The target was a STAS domain-containing protein.

Target sequence: MPFLKTGLAIPIFAINTDLEILKSNDTAKSVLAGAQTILDVIEEESRPKAVMNLLRFETIKALEINALSSSGNILLADLYVAWSEENIGEVLIVEKDKAVQKVSEQLNSLRSRLNDTNFELLEAKETAEELLHENIKLSSPFIEVTDTIALIPIYGGLDKTKTELIASTLSRRAYLSEVETLILDFTAVGHIEQSGLQGLESLLKVLQLLGFSVVIAGLHPQHVQEWNDMNFTLDIRFMKSLKSAMENLLAVQQT

Starting minibinder sequence: MIELIAALAMRLLRKGGSPESQQAVIEGLKYLIEMLKEMKAEAGSSGFSEEEKRKANFVRVMLKLMLDYSKGHPEIQRYVQEALQVLSQ

Predicted starting complex, target first:
């Protein structure tokens, strides 16, 4: 990453979605000792705040946290993060007492060095990554219909890849949500592979164990038979259509 | 799957402490421990793949957070620490 070679006086990290540090600049290495996750550089009492915000996988602008120096001193700092389409988070930790002047000087230096073809390429790459990220979200949407109900429409075929994508989306999106009920909408599903059904069964077991109510809506009659043939042991609510599911769920909430 | 279980168990622990919620967290952690043991056994002496390492670190992050949210719940903490021990081997 070009930004890691700039010699900036601010600790900078590249992290993955598991908050593991993939790369860090020289300032981070000198100021913050041997870290495997970004939490290792965050003081213990600030860790819950940092994790809750980082796992939203959204841009963070100036989240106030306490950081740990290599000597064990506590540094009041602002945390910044931007996530790429490759699920790489660029994290900056800026000490507040020095923040404004140092950041301004480093940004001007960075702009001067990136004011060439490489800067234009980086911006184009970031734009392409944002568009790809949006397309990935459309492949496994998580649509909050109410504060407590989310809709997951399923398109095309149900295979192992699709069920893994749904699980990954849920790991990231449902974590901080107040959603209690998930509607899996099968209206547009064309065919269902055996591996997709097995993955869905595992997913449903985990969801129900851990507090979600799951409704399957719009399952075609041919797919109902395939589910029955699979010796499916879960007690799953099936609704004829998405409309029926919504009418039922909204009526229950209003009572 | 291990990522989902860890994330949802942490979510449930964060949201409240009803006895039903606490029992669900315990059952989720038991399931997570079994899956981690299976994953480790399948890896054998060659160790985790890069994908498995990434998943394990996500789960480790969730488990460390659960220690903070499970103060006052010694049974939950015991299972969280058992899961962390499996990951540290």

All structures and binding outcomes described here were predicted by computer rather than measured.

The first round made the replacement R14S in the binder's first helix, where R14 rested against target M52 and L176 and hydrogen-bonded to the backbone of target Y175. With R14S, the modelled complex seemed far more loosely bound, and the starting design remained the incumbent. No reliable placement of the binder emerged. Serine was probably too short to supply either the packing or the hydrogen bond.

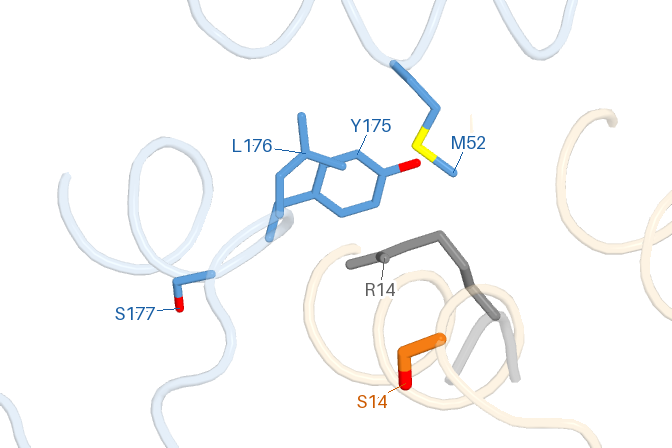
R14S, overlaid on the earlier pose, near target M52, Y175 and L176, with the old side chain gray, the new one orange and target residues blue. Dashes in these pictures mark polar contacts in a single prediction; some don't hold up in repeat predictions, and the text doesn't count them.

Next came I5M, at a first-helix isoleucine that touched target V206. Predicted binding suffered badly. The binder's position became uncertain, so no new contacts could explain the loss, though flexible methionine may have fitted this hydrophobic spot less well than compact, branched isoleucine.

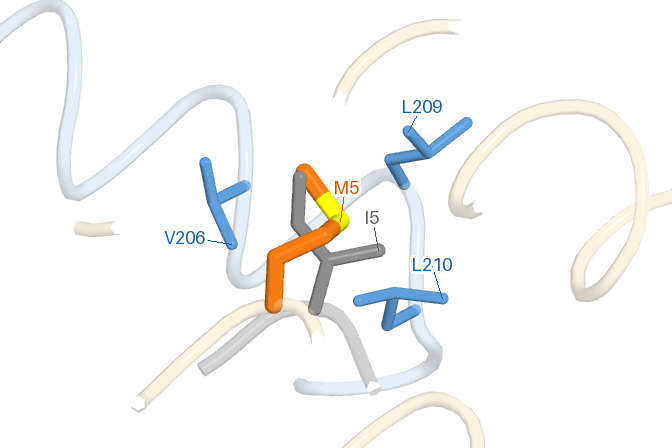
I5M beside target V206, L209 and L210.

K15L replaced a first-helix lysine that had no consistent contact with the target. Carrying K15L, the computed complex appeared far less stable than the incumbent. It had no well-defined arrangement, and the old contacts offered no explanation. Possibly the positive charge had helped attract nearby target glutamates.

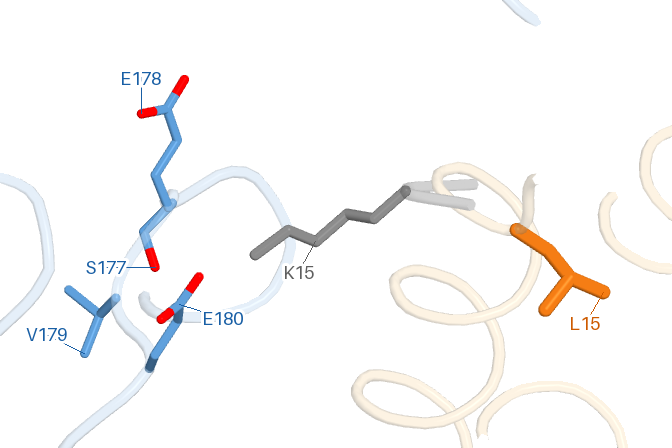
K15L, overlaid on the earlier pose, near target E178 and E180.

L4R changed a first-helix leucine nestled among target A167, L170, S171 and V206. Binding after this replacement was predicted to be greatly reduced. The binder found no dependable position, plausibly because burying arginine in a largely nonpolar site would strip water from its charge without compensation.

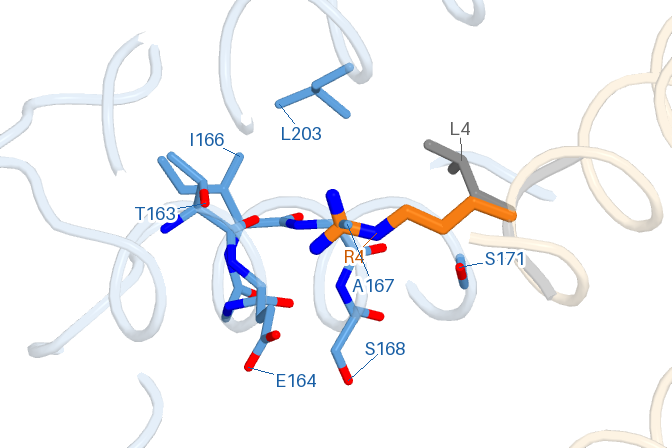
L4R, overlaid on the earlier pose, near target A167, S171 and L203.

R11E reversed a charge in the first helix. The arginine had hydrogen-bonded to the backbone of target A174, S177 and V179 while lying against target Y175 and F212. Owing to R11E, the modelled complex weakened sharply. Its geometry was unresolved. Glutamate cannot donate hydrogen bonds to backbone carbonyls as arginine does, and target E180 may also have repelled it.

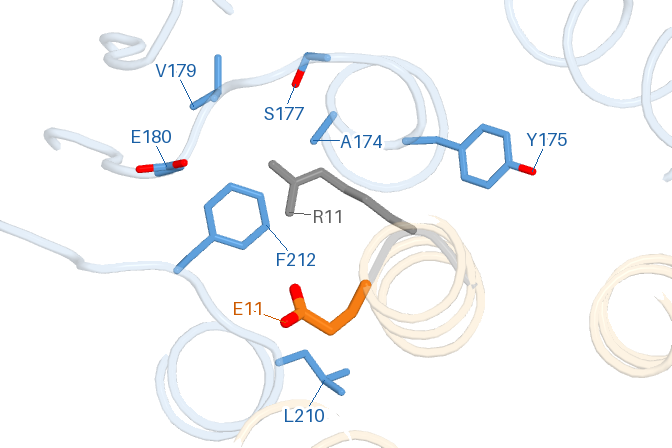
R11E, overlaid on the earlier pose, near target A174, S177, V179 and E180.

R11N was then evaluated, putting a neutral amide in place of the same backbone-binding arginine. This binder was predicted to bind far more weakly than the incumbent. Again it could not be placed with confidence. Asparagine can donate hydrogen bonds, but it probably lacked the reach to span the site.

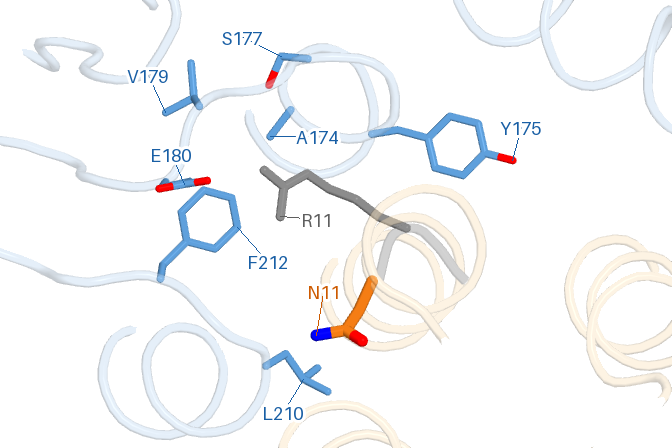
R11N, overlaid on the earlier pose, near target A174, Y175, S177 and V179.

L12R replaced a first-helix leucine that leaned on target L210. With L12R, the predicted complex seemed far more tightly bound, and this design became the incumbent. R12 kept the L210 contact. Elsewhere, binder K15 gained a salt bridge to target E178, while binder Y31 and L65 reached target K205 and L39, respectively. Arginine's hydrocarbon stem probably preserved the packing while its charged tip suited the acidic target loop nearby.

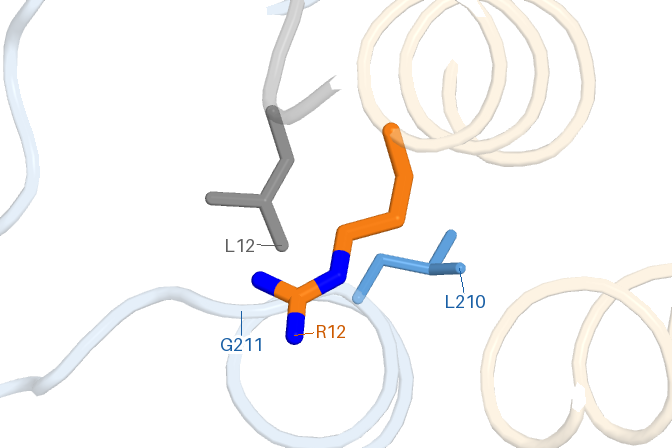
L12R beside target L210 and G211.

With R12 carried forward, A7Q enlarged a first-helix alanine that sat against target S171 and Y175. Here, computed binding suffered heavily. Q7 touched target S171 and hydrogen-bonded to both its backbone and side chain, but binder L4 lost contact with target V206. The extra bulk likely wedged the helix away from the target, costing more than the new bonds returned.

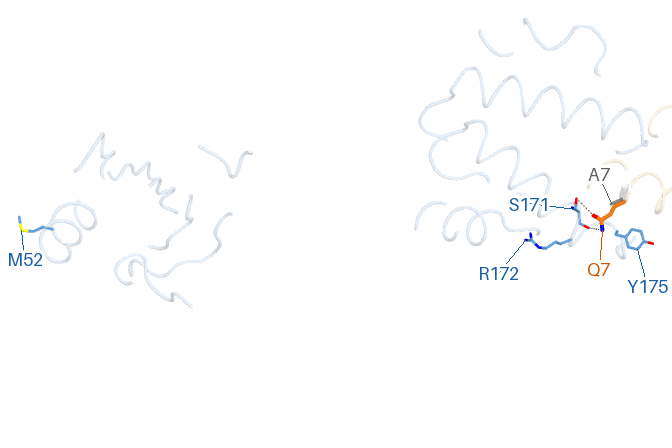
A7Q beside target S171, R172 and Y175.

I5Y returned to the binder isoleucine that contacted target V206. Carrying I5Y, the modelled complex appeared less stable than the incumbent. Y5 still met V206, and binder L8 and R12 gained contacts. However, binder M1 lost target L203, binder M10 lost target Y175, and binder R11 lost its bond to the backbone of target A174. The ring seemingly shifted the helix, again suggesting that isoleucine's compact shape mattered.

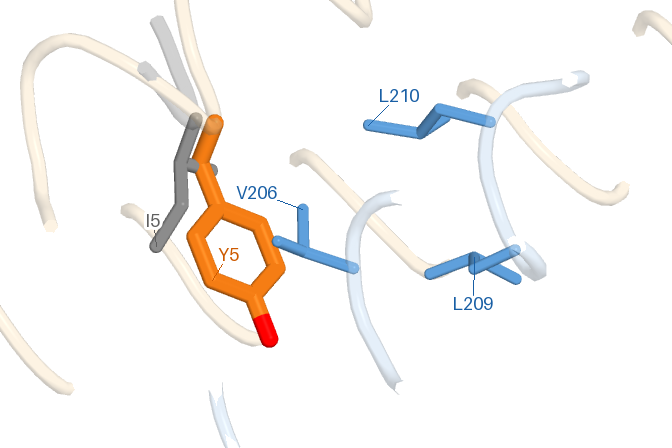
I5Y beside target V206, L209 and L210.

M1H altered the binder's first residue, which lay against target S202, L203 and V206. Binding after M1H was expected to be much reduced. H1 touched target A167, S202 and L203 but no longer V206. Binder L4 gained target S171, while binder L65 lost target L39. The rigid, more polar ring probably conformed to this hydrophobic patch less well than methionine.

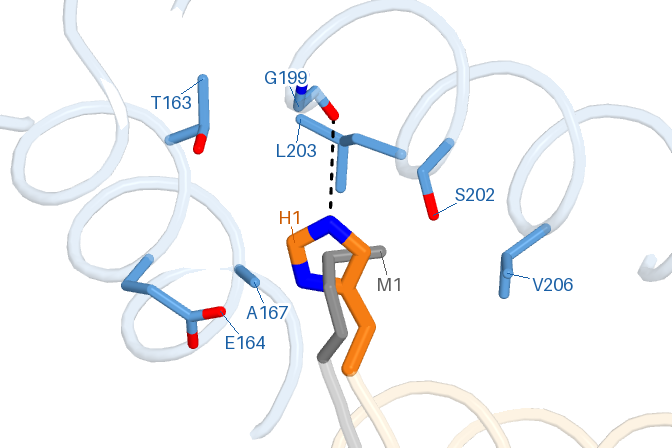
M1H among target A167, S202, L203 and V206.

R11Y put an aromatic ring where the binder's arginine gripped the backbone of target A174, S177 and V179. Owing to this replacement, the predicted complex weakened. Y11 contacted target Y175, E178, E180 and F212, and hydrogen-bonded to E180 and the V179 backbone. Binder R12 also formed a salt bridge with target E180, but the bonds to A174 and S177 were gone. Tyrosine apparently had the reach, yet its hydroxyl could not reproduce arginine's spread of hydrogen-bond donors.

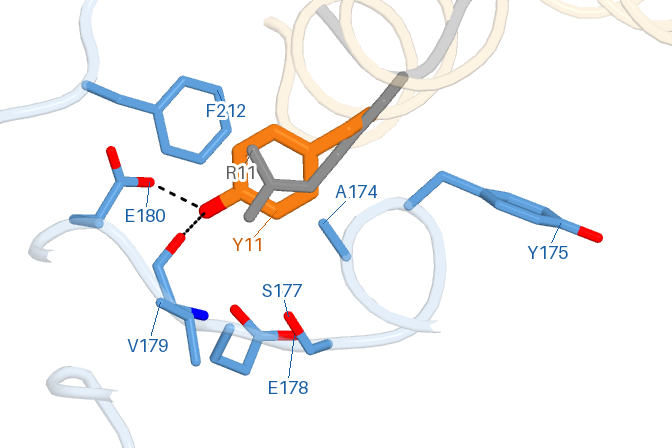
R11Y among target Y175, V179, E180 and F212.

A24H lay in the binder's second helix, where alanine only grazed target L209 and L210. On evaluation, this binder was predicted to bind more strongly than the incumbent, and it took over, carrying L12R+A24H. H24 hydrogen-bonded to the backbone of target L209 and settled against target L210 and G211. Binder R11 and R12 both gained salt bridges to target E180, although binder E27 lost target L209. Histidine likely filled unused space while giving an exposed backbone group a partner.

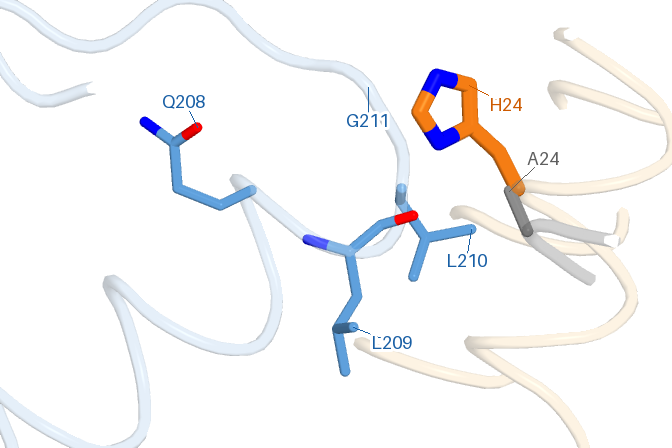
A24H beside target L209, L210 and G211.

R14I was made on this new incumbent, in which R14 touched target P48 and still bonded to the backbone of target Y175. With R14I, the computed complex seemed more loosely bound. I14 retained P48 but had no side-chain donor for Y175. Despite added contacts from binder M1 and R12, binder K64 lost its salt bridge to target E20 and binder L65 lost target L39. Together with R14S, this suggested that the position needed both length and hydrogen bonding.

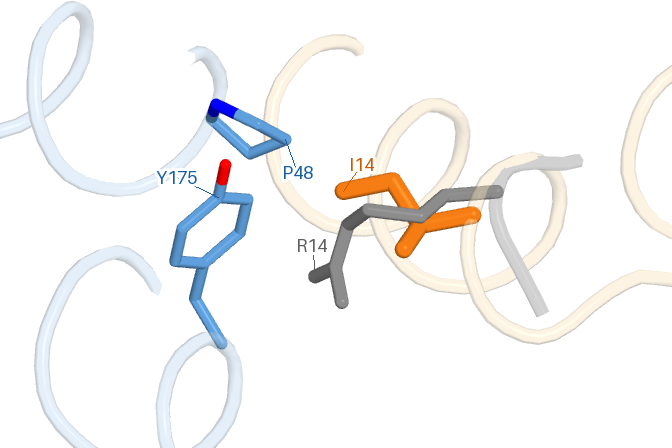
R14I beside target P48 and Y175.

N57K changed an asparagine in the binder's third helix that lay against target T17 and hydrogen-bonded to its backbone and side chain. Predicted binding was essentially unaffected, and the incumbent stayed. K57 rested on target T17 and F57 without those bonds, and binder M1 gained target A167. The added packing may have offset the lost polar contacts.

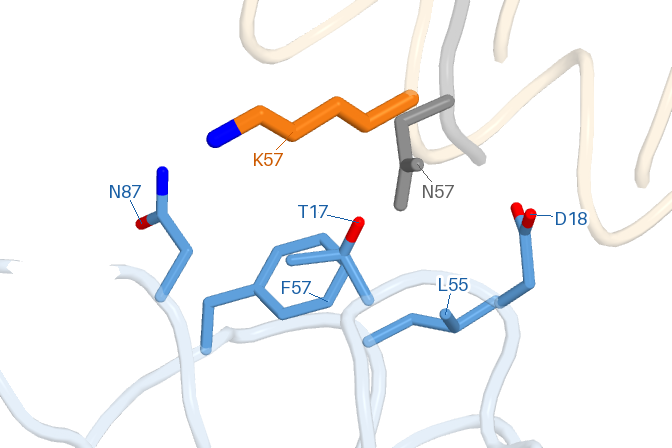
N57K beside target T17, D18 and F57.

A7Y revisited the binder alanine tucked against target S171. Carrying A7Y, the modelled complex appeared far less stable than the incumbent. Y7 reached target Y175 as well as S171, but binder R14 lost target P48, and binder N57 lost its hydrogen bonds to target T17. As with glutamine, a larger side chain seemed to gain local contacts at the expense of the wider fit.

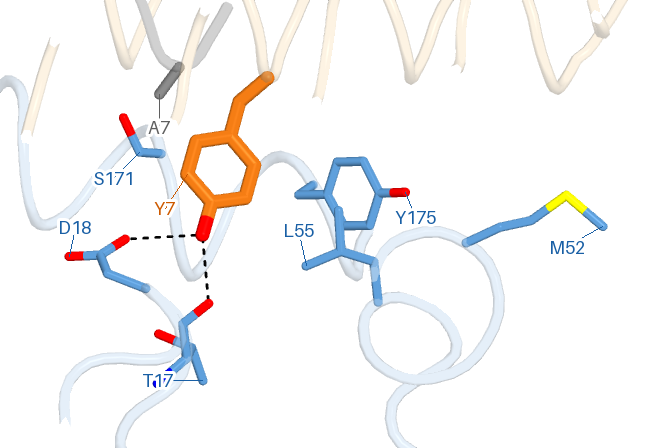
A7Y among target T17, M52, S171 and Y175.

Y69T shortened a third-helix tyrosine that touched and hydrogen-bonded to target E44. Binding after Y69T was predicted to be about unchanged, and the incumbent was kept. T69 made no lasting contact with the target, which suggested that the tyrosine's interaction had contributed little, perhaps because water could satisfy the glutamate equally well.

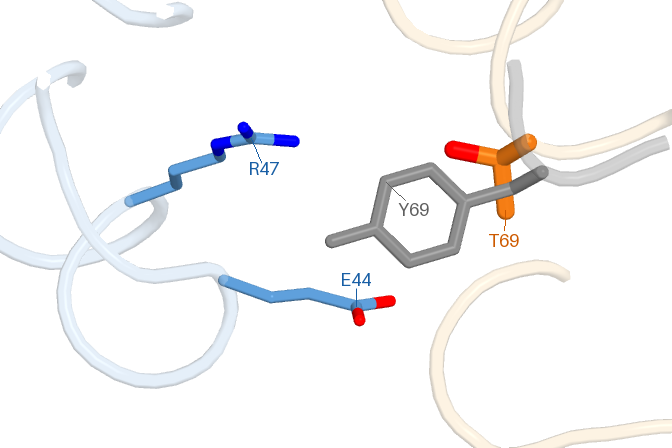
Y69T beside target E44 and R47.

The best design overall was L12R+A24H, which had a confidently modelled interface and was predicted to bind far better than the starting design.

Final sequence: MIELIAALAMRRLRKGGSPESQQHVIEGLKYLIEMLKEMKAEAGSSGFSEEEKRKANFVRVMLKLMLDYSKGHPEIQRYVQEALQVLSQ

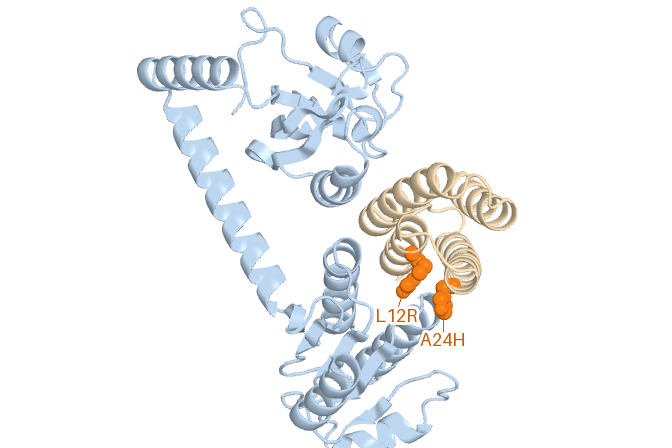
The whole final complex, with the target pale blue, the binder pale orange and the side chains of L12R+A24H as orange spheres.

Taken together, the predictions favored a binder whose first helix lay close against the target, with a hydrophobic start and a positively charged end. Binder M1, L4 and I5 covered the patch around target A167, L203 and V206, and each was preferred to the alternatives tried. Binder position 7 needed to stay small. Arginine was favored at binder positions 11 and 14, where it reached the target backbone between A174 and V179, while binder R12 and K15 complemented target E180 and E178. In the second helix, histidine at position 24 usefully extended the interface along target L209 to G211. The third helix tolerated the replacements tried at positions 57 and 69.

The predictions argued against bulk at binder position 7, polar or charged residues at 1 and 4, methionine or tyrosine at 5, and removing the long, basic side chains at 11, 14 and 15. They rewarded new contacts when the existing fit was largely preserved.